Q: Which surface does the binder cover? The target is a CDGSH iron-sulfur domain-containing protein from Hymenobacter sp., possibly a single domain of it.

Target sequence: MPTKLTVLSNGSLRVEGDDFELVDAQGQPYGLGGRQRISICRCGLSAQKPFCDGSHKGHFEHPAVAFDLPAPKAV

Starting nanobody: QVQLVETGGGLVQTGGSLRLSCKASGRTSSINSMGWFRQAPGKERDFVAKISWGGGITTYADSVKGRFTISRDNASNMVYLLMNNLKPEDTAVYYCAAYARIGDGYDDDDFESYWGQGTQVTVSS

Here is the predicted structure of the unmutated complex.
């Protein structure tokens, strides 16, 4: 099953799947305890970064509506 | 369910001090952290300060660093905001917030926020 990343409106980056790995800057994996669904902080206030601790709720505002990035630079 | 009640708001002159209090009641054992936000008329709710429940780690908005201090008393389920050197731009309704773990995971749906009714702080020139 492909890993799905969902940008939640006013919320976290949700990661769902059975084959993903989260690593730190030295390539060491975070221990996920077999969890197939986690959330990554987008609000900057989590006390347990990179994981969500709910600190976004009630104040963080970002209506997450998908859009296309600009095309890569052409010749 | 967590209920939050703020007290300590009022009128104060520029340069003055106030201490806000927030009492948490109900299912308080699930609280991860508490904090303060503020909302001026016509503006969005802004972060002020946050304190973690387990480690006492504090975070402040840049606009209040060095002037405001958040602290907690776990025995009484109280969180305080000591506001020194108050300025007219600090005028707002101040809200206490609590962030609770309601599930076993680390997903958005495993957490919930609770909010107080707000207390008015007015800083006169």

A: Numbering each chain sequentially, it covers target strands bearing Ser12, Arg14, Arg37 and Ser39, and loops around Leu45 to His59. The nanobody's CDR3 makes most of the contacts, with some from CDR2 and the framework. All structures and effects here are computed predictions, with no lab measurement behind them.

Q: What does W53S do in CDR2?

A: Predicted binding is weaker. The binder's Trp53 has no consistent target contact, and the mutant cannot be placed reliably, so contacts leave the loss unexplained.

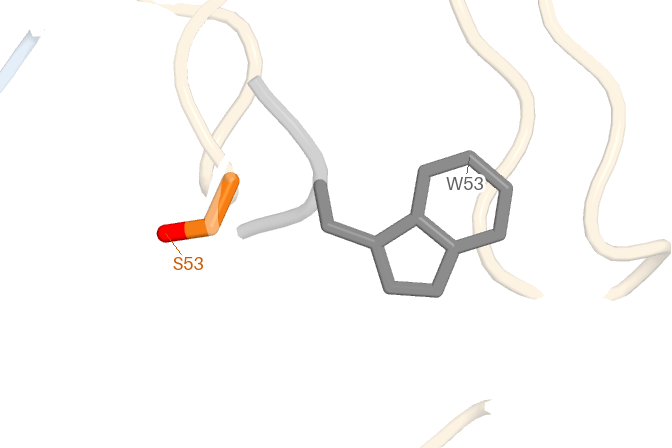
W53S has no target residue near enough to draw; close-ups show the old side chain in gray, the new in orange and target residues in blue. Each close-up shows one of several predicted models, with close polar atoms joined by dashes; some don't hold up in repeat predictions, and the text doesn't count them.

Q: And D107Y in CDR3?

A: Predicted binding hardly changes. The binder's Asp107 forms salt bridges with target Arg14 and Arg37 and a hydrogen bond to Ser39. Tyrosine instead lies against those arginines and Ile38, hydrogen-bonding to Arg14 and Glu16. Neighbouring binder residues both gain and lose contacts, so the changes may cancel.

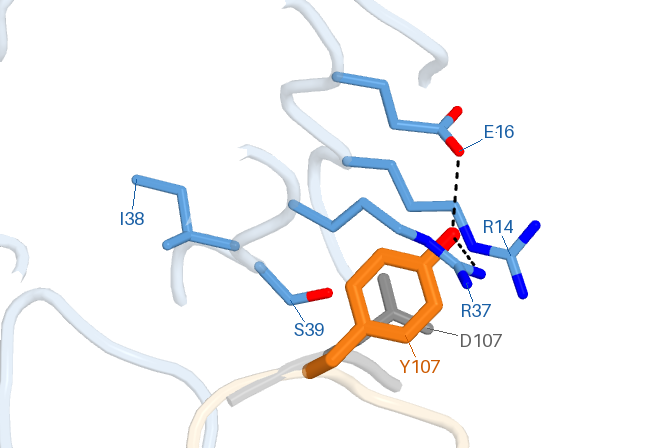
D107Y with target Arg14, Glu16, Arg37, Ile38 and Ser39.

Q: How does F111H fare?

A: It gives a predicted loss. The binder's Phe111, in CDR3, rests on target Cys52, Asp53 and Gly54. The mutant has no reliable pose, but a smaller, more polar ring plausibly covers this loop less well.

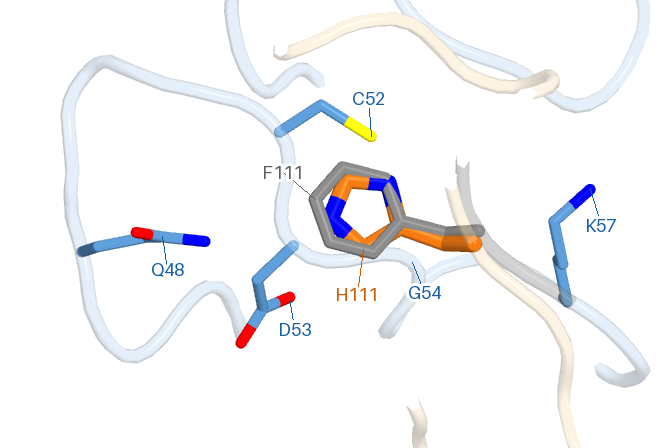
F111H with target Cys52, Asp53, Gly54 and Lys57.

Q: What about D108G, also in CDR3?

A: Predicted binding weakens. The binder's Asp108 touches target Leu8, hydrogen-bonds to Ser12 and His56, and makes backbone hydrogen bonds with Ser39 and Lys57. The mutant's placement is uncertain, but glycine has no side chain for those polar partners and may also loosen the loop.

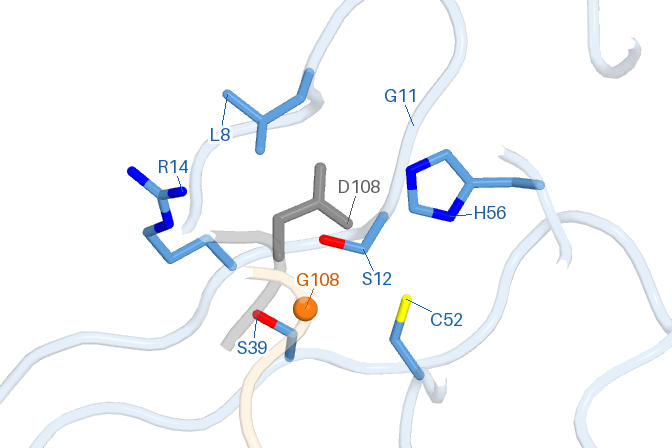
D108G with target Leu8, Ser12, Ser39 and His56.

Q: What happens with D107E?

A: The prediction is about level. Glutamate keeps the salt bridge to target Arg37 but gives up Arg14 and Ser39. Elsewhere, the binder's Asp109 also loses Arg14, while its Asp104 gains a salt bridge to Arg35, perhaps compensating. The parent sequence is still the starting one.

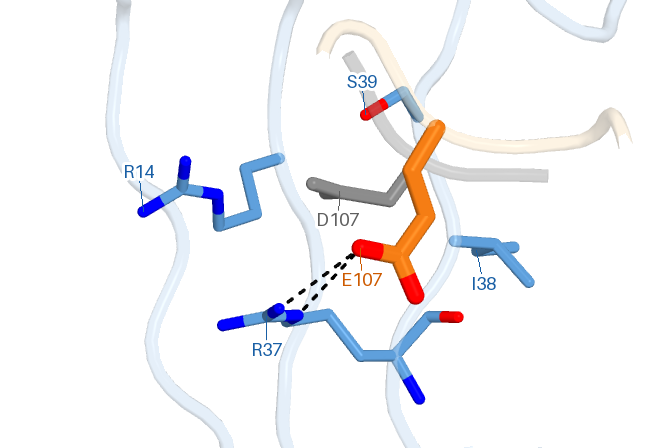
D107E with target Arg14, Arg37, Ile38 and Ser39.

Q: And D108E?

A: A large predicted gain makes this mutant the parent sequence. Glutamate keeps the aspartate's contacts, fits snugly against target Ser12 and His56, and adds a hydrogen bond to the Ser12 backbone. Its extra methylene probably brings the carboxylate within better reach of these partners.

Nearby, binder Asp104 pairs with target Arg35, Gly105 makes a backbone hydrogen bond to Gln48, and Tyr106 meets Phe51. These also appear with D107Y, which has no net effect, so they are unlikely to explain the gain alone.

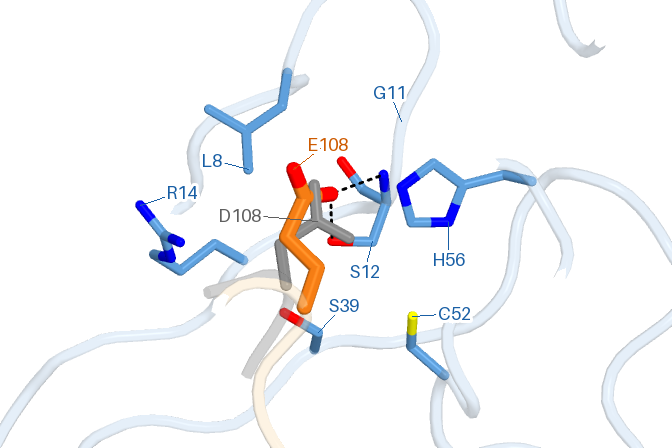
D108E with target Leu8, Ser12, Ser39 and His56.

Q: What does S113A do in CDR3?

A: It leaves predicted binding essentially unchanged and is not kept. Serine and alanine both sit against target Lys57, so the hydroxyl seems dispensable.

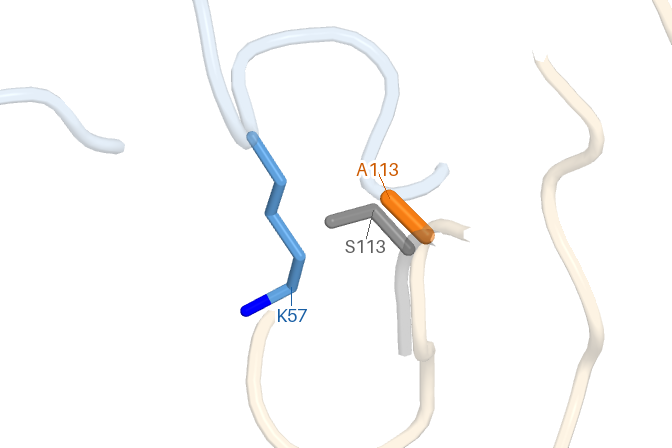
S113A with target Lys57.

Q: How does D107Y behave in this parent sequence?

A: Here it brings a predicted loss. Tyrosine again trades the salt bridges for contact with target Arg14, Arg37 and Ile38 and a hydrogen bond to Glu16. Meanwhile, binder Glu108 loses its close fit against Leu8 and Ser12 and its backbone bond to Lys57. Disturbing that neighbour may cost more now that it fits better.

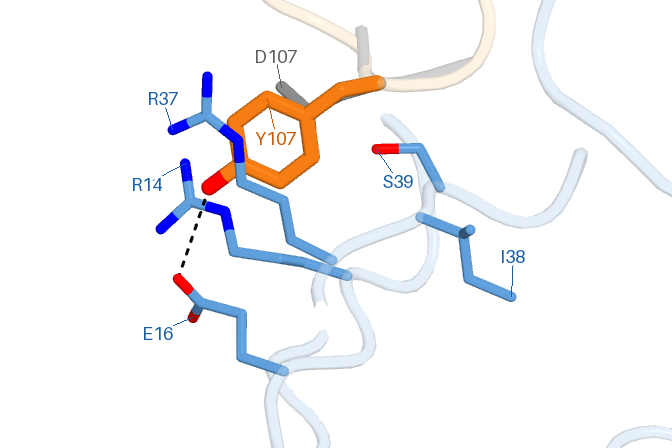
D107Y with target Arg14, Glu16, Arg37, Ile38 and Ser39.

Q: What about G105K in CDR3?

A: Predicted binding is much weaker. The binder's Gly105 has a backbone hydrogen bond to target Gln48; lysine loses it and places a positive charge near Arg37. Binder Arg101 also ends up near target Arg35, and Tyr106 leaves Phe51. The loop seems to shift to accommodate a side chain, with repulsion possibly adding to the cost.

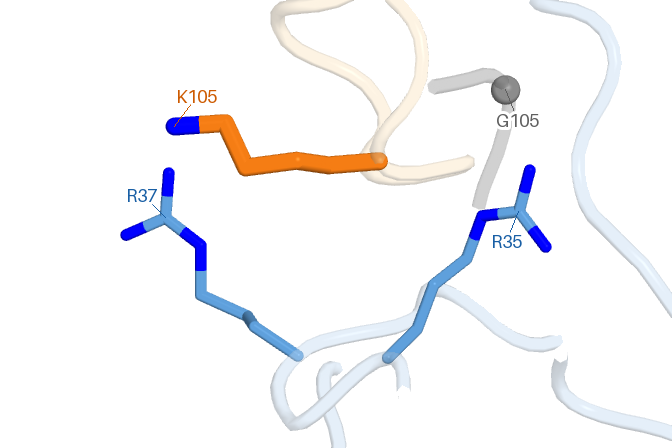
G105K with target Arg35 and Arg37, the old binder overlaid on the new pose.

Q: And Y99I, near the start of CDR3?

A: Predicted binding is stronger, and the mutation joins the parent sequence. The binder's Tyr99 lies on target Gly54 and Ser55, whereas isoleucine keeps just Gly54. Binder Phe111 gains contact with Lys57, and Glu108 eases away from Ser12. A smaller side chain may let the loop settle better, though the contacts offer no clear explanation.

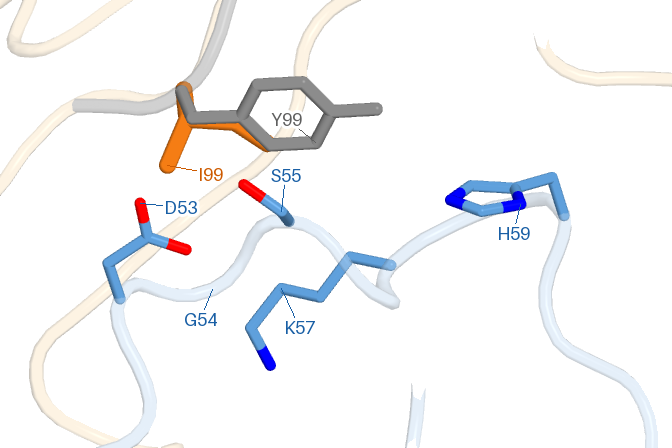
Y99I with target Gly54, Ser55 and Lys57.

Q: What does S52D do in CDR2?

A: This is a predicted gain, and it is carried forward. The binder's Ser52 only grazes target Ala47, while aspartate sits firmly against it. The new charge is close to target Asp53, which would normally be unfavourable. The closer fit may outweigh that, and the binder's Lys50, already paired with Asp53, may soften the repulsion.

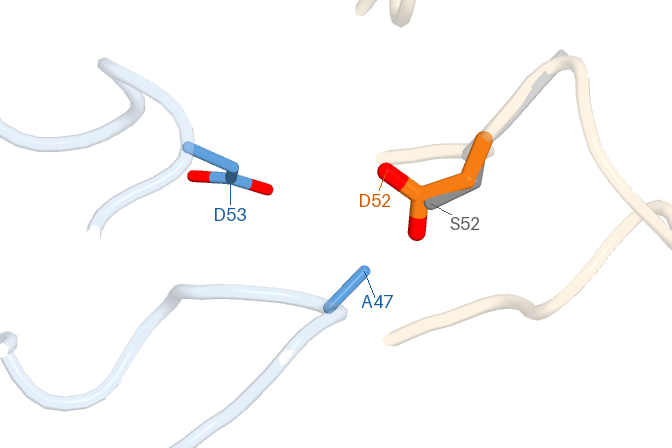
S52D with target Ala47 and Asp53.

Q: How does E108S compare?

A: It weakens predicted binding. Serine keeps the backbone bonds with target Ser39 and Lys57 and finds a hydrogen bond to Arg14, but loses Leu8, Ser12 and His56. Together with the glycine and aspartate results, this suggests that the site rewards a carboxylate with enough reach.

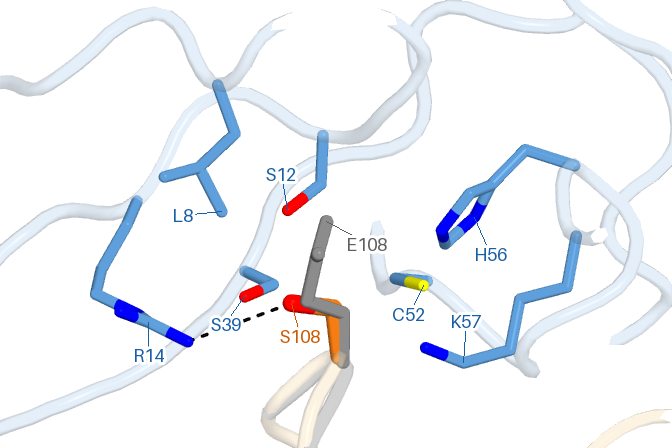
E108S with target Leu8, Ser12, Arg14 and His56.

Q: And D109V in CDR3?

A: The predicted loss is large. The binder's Asp109 forms salt bridges with target Arg14 and Arg37, while valine merely brushes Arg37. Binder Gly105 and Tyr106 also lose their hold on Gln48. The acid probably both offsets the arginines' charge and keeps this stretch of loop in place.

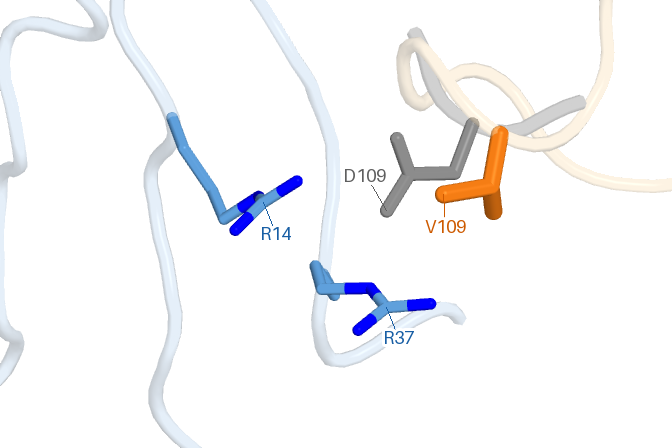
D109V with target Arg14 and Arg37.

Q: What happens with G105L?

A: Predicted binding falls sharply. Leucine loses the backbone bond to target Gln48 and makes only glancing contact with Arg35 and Arg37. Since an uncharged side chain suffers as lysine does, the likely common cause is bulk, or a backbone shape that needs glycine.

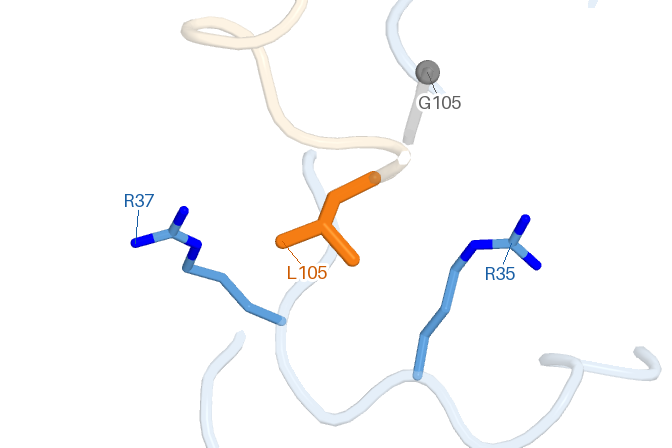
G105L with target Arg35 and Arg37, the old binder overlaid on the new pose.

Q: What about F111Y?

A: It makes no clear difference to the prediction. Like the parent's phenylalanine, tyrosine covers target Asp53, Gly54 and Lys57. Its hydroxyl adds a hydrogen bond to Gln48, which may only replace bonds to water.

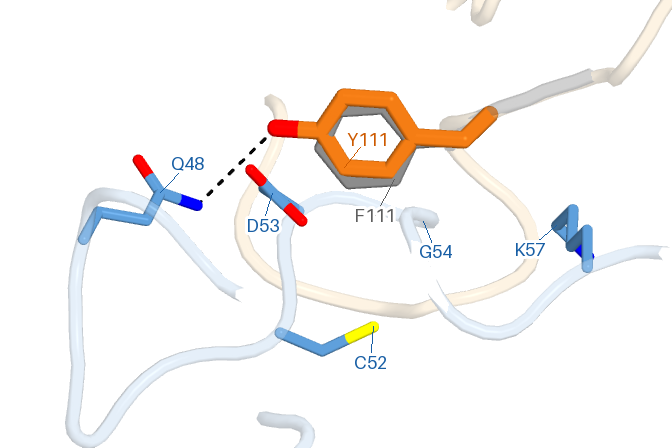
F111Y with target Gln48, Asp53, Gly54 and Lys57.

Q: And F111W?

A: Predicted binding holds steady, so phenylalanine stays. Tryptophan covers the same target residues and hydrogen-bonds to the Cys52 backbone, while binder Lys50 loses its bond to target Ser55. Given the histidine result, a large, mostly nonpolar ring seems to matter more here than an extra hydrogen bond.

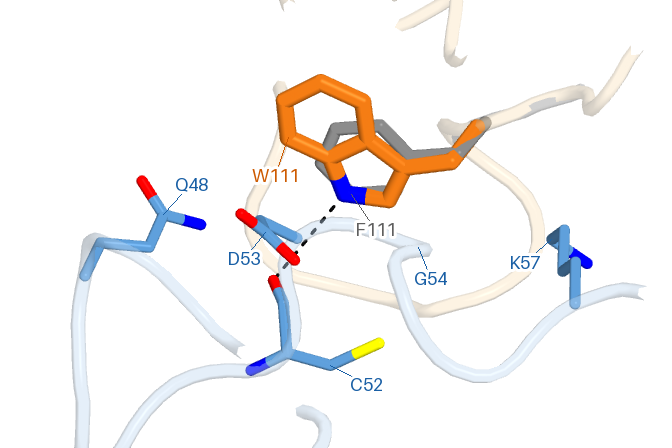
F111W with target Cys52, Asp53, Gly54 and Lys57.

Q: What does Y106L do in CDR3?

A: It produces a predicted loss. The binder's Tyr106 lies against target Arg35, Gln48 and Phe51, and its backbone bonds to that of Ser39. Leucine keeps most of this but exchanges Gln48 for Ile38. The binder's Asp104 also loses Arg35, and its Gly105 loses Gln48, suggesting that the broad ring supports its neighbours.

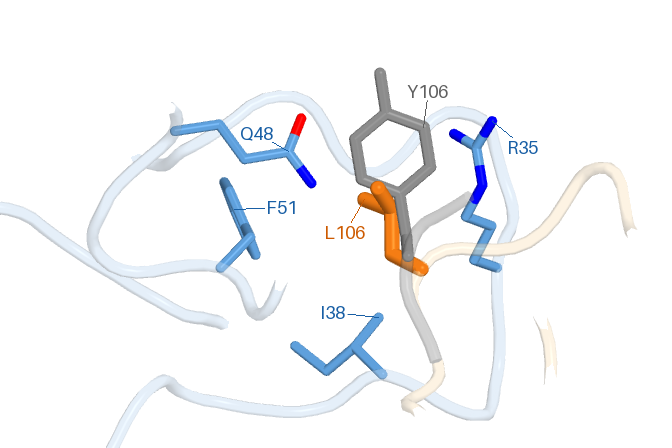
Y106L with target Arg35, Ile38, Gln48 and Phe51.

Q: Which design comes out best overall?

A: The one carrying S52D+Y99I+D108E, with a confidently modelled interface and predicted binding much stronger than at the start.

Its sequence: QVQLVETGGGLVQTGGSLRLSCKASGRTSSINSMGWFRQAPGKERDFVAKIDWGGGITTYADSVKGRFTISRDNASNMVYLLMNNLKPEDTAVYYCAAIARIGDGYDEDDFESYWGQGTQVTVSS

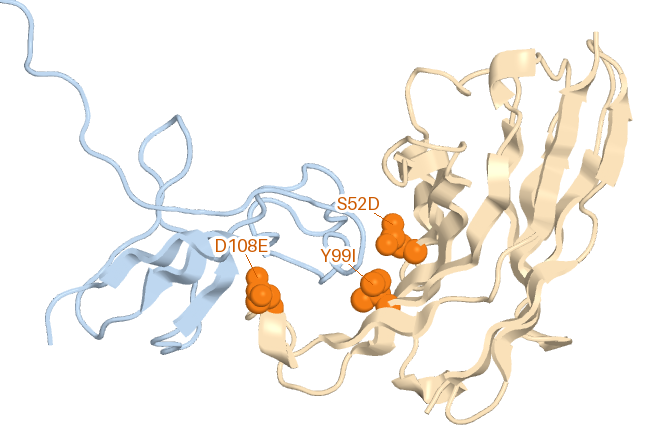
The final complex, with the target pale blue, the binder pale orange and the side chains changed by S52D+Y99I+D108E as orange spheres.

Q: So what does this target want from a binder?

A: The predictions favor an acidic CDR3 with a well-preserved shape. They favor glutamate at binder position 108, reaching target Ser12 and His56, and aspartate at 109, facing Arg14 and Arg37. Position 107 is more tolerant, though tyrosine there is a predicted loss beside Glu108. Glycine suits 105, tyrosine suits 106, and 111 takes phenylalanine, tyrosine or tryptophan over the target loop at Gly54. Isoleucine at 99 and aspartate at 52 add predicted gains, for less certain reasons.

The changes to avoid, by these predictions, are bulk at 105, a short side chain at 108, loss of the acid at 109, leucine at 106 and histidine at 111. Even the binder's Trp53, with no lasting target contact, is better kept than replaced by serine.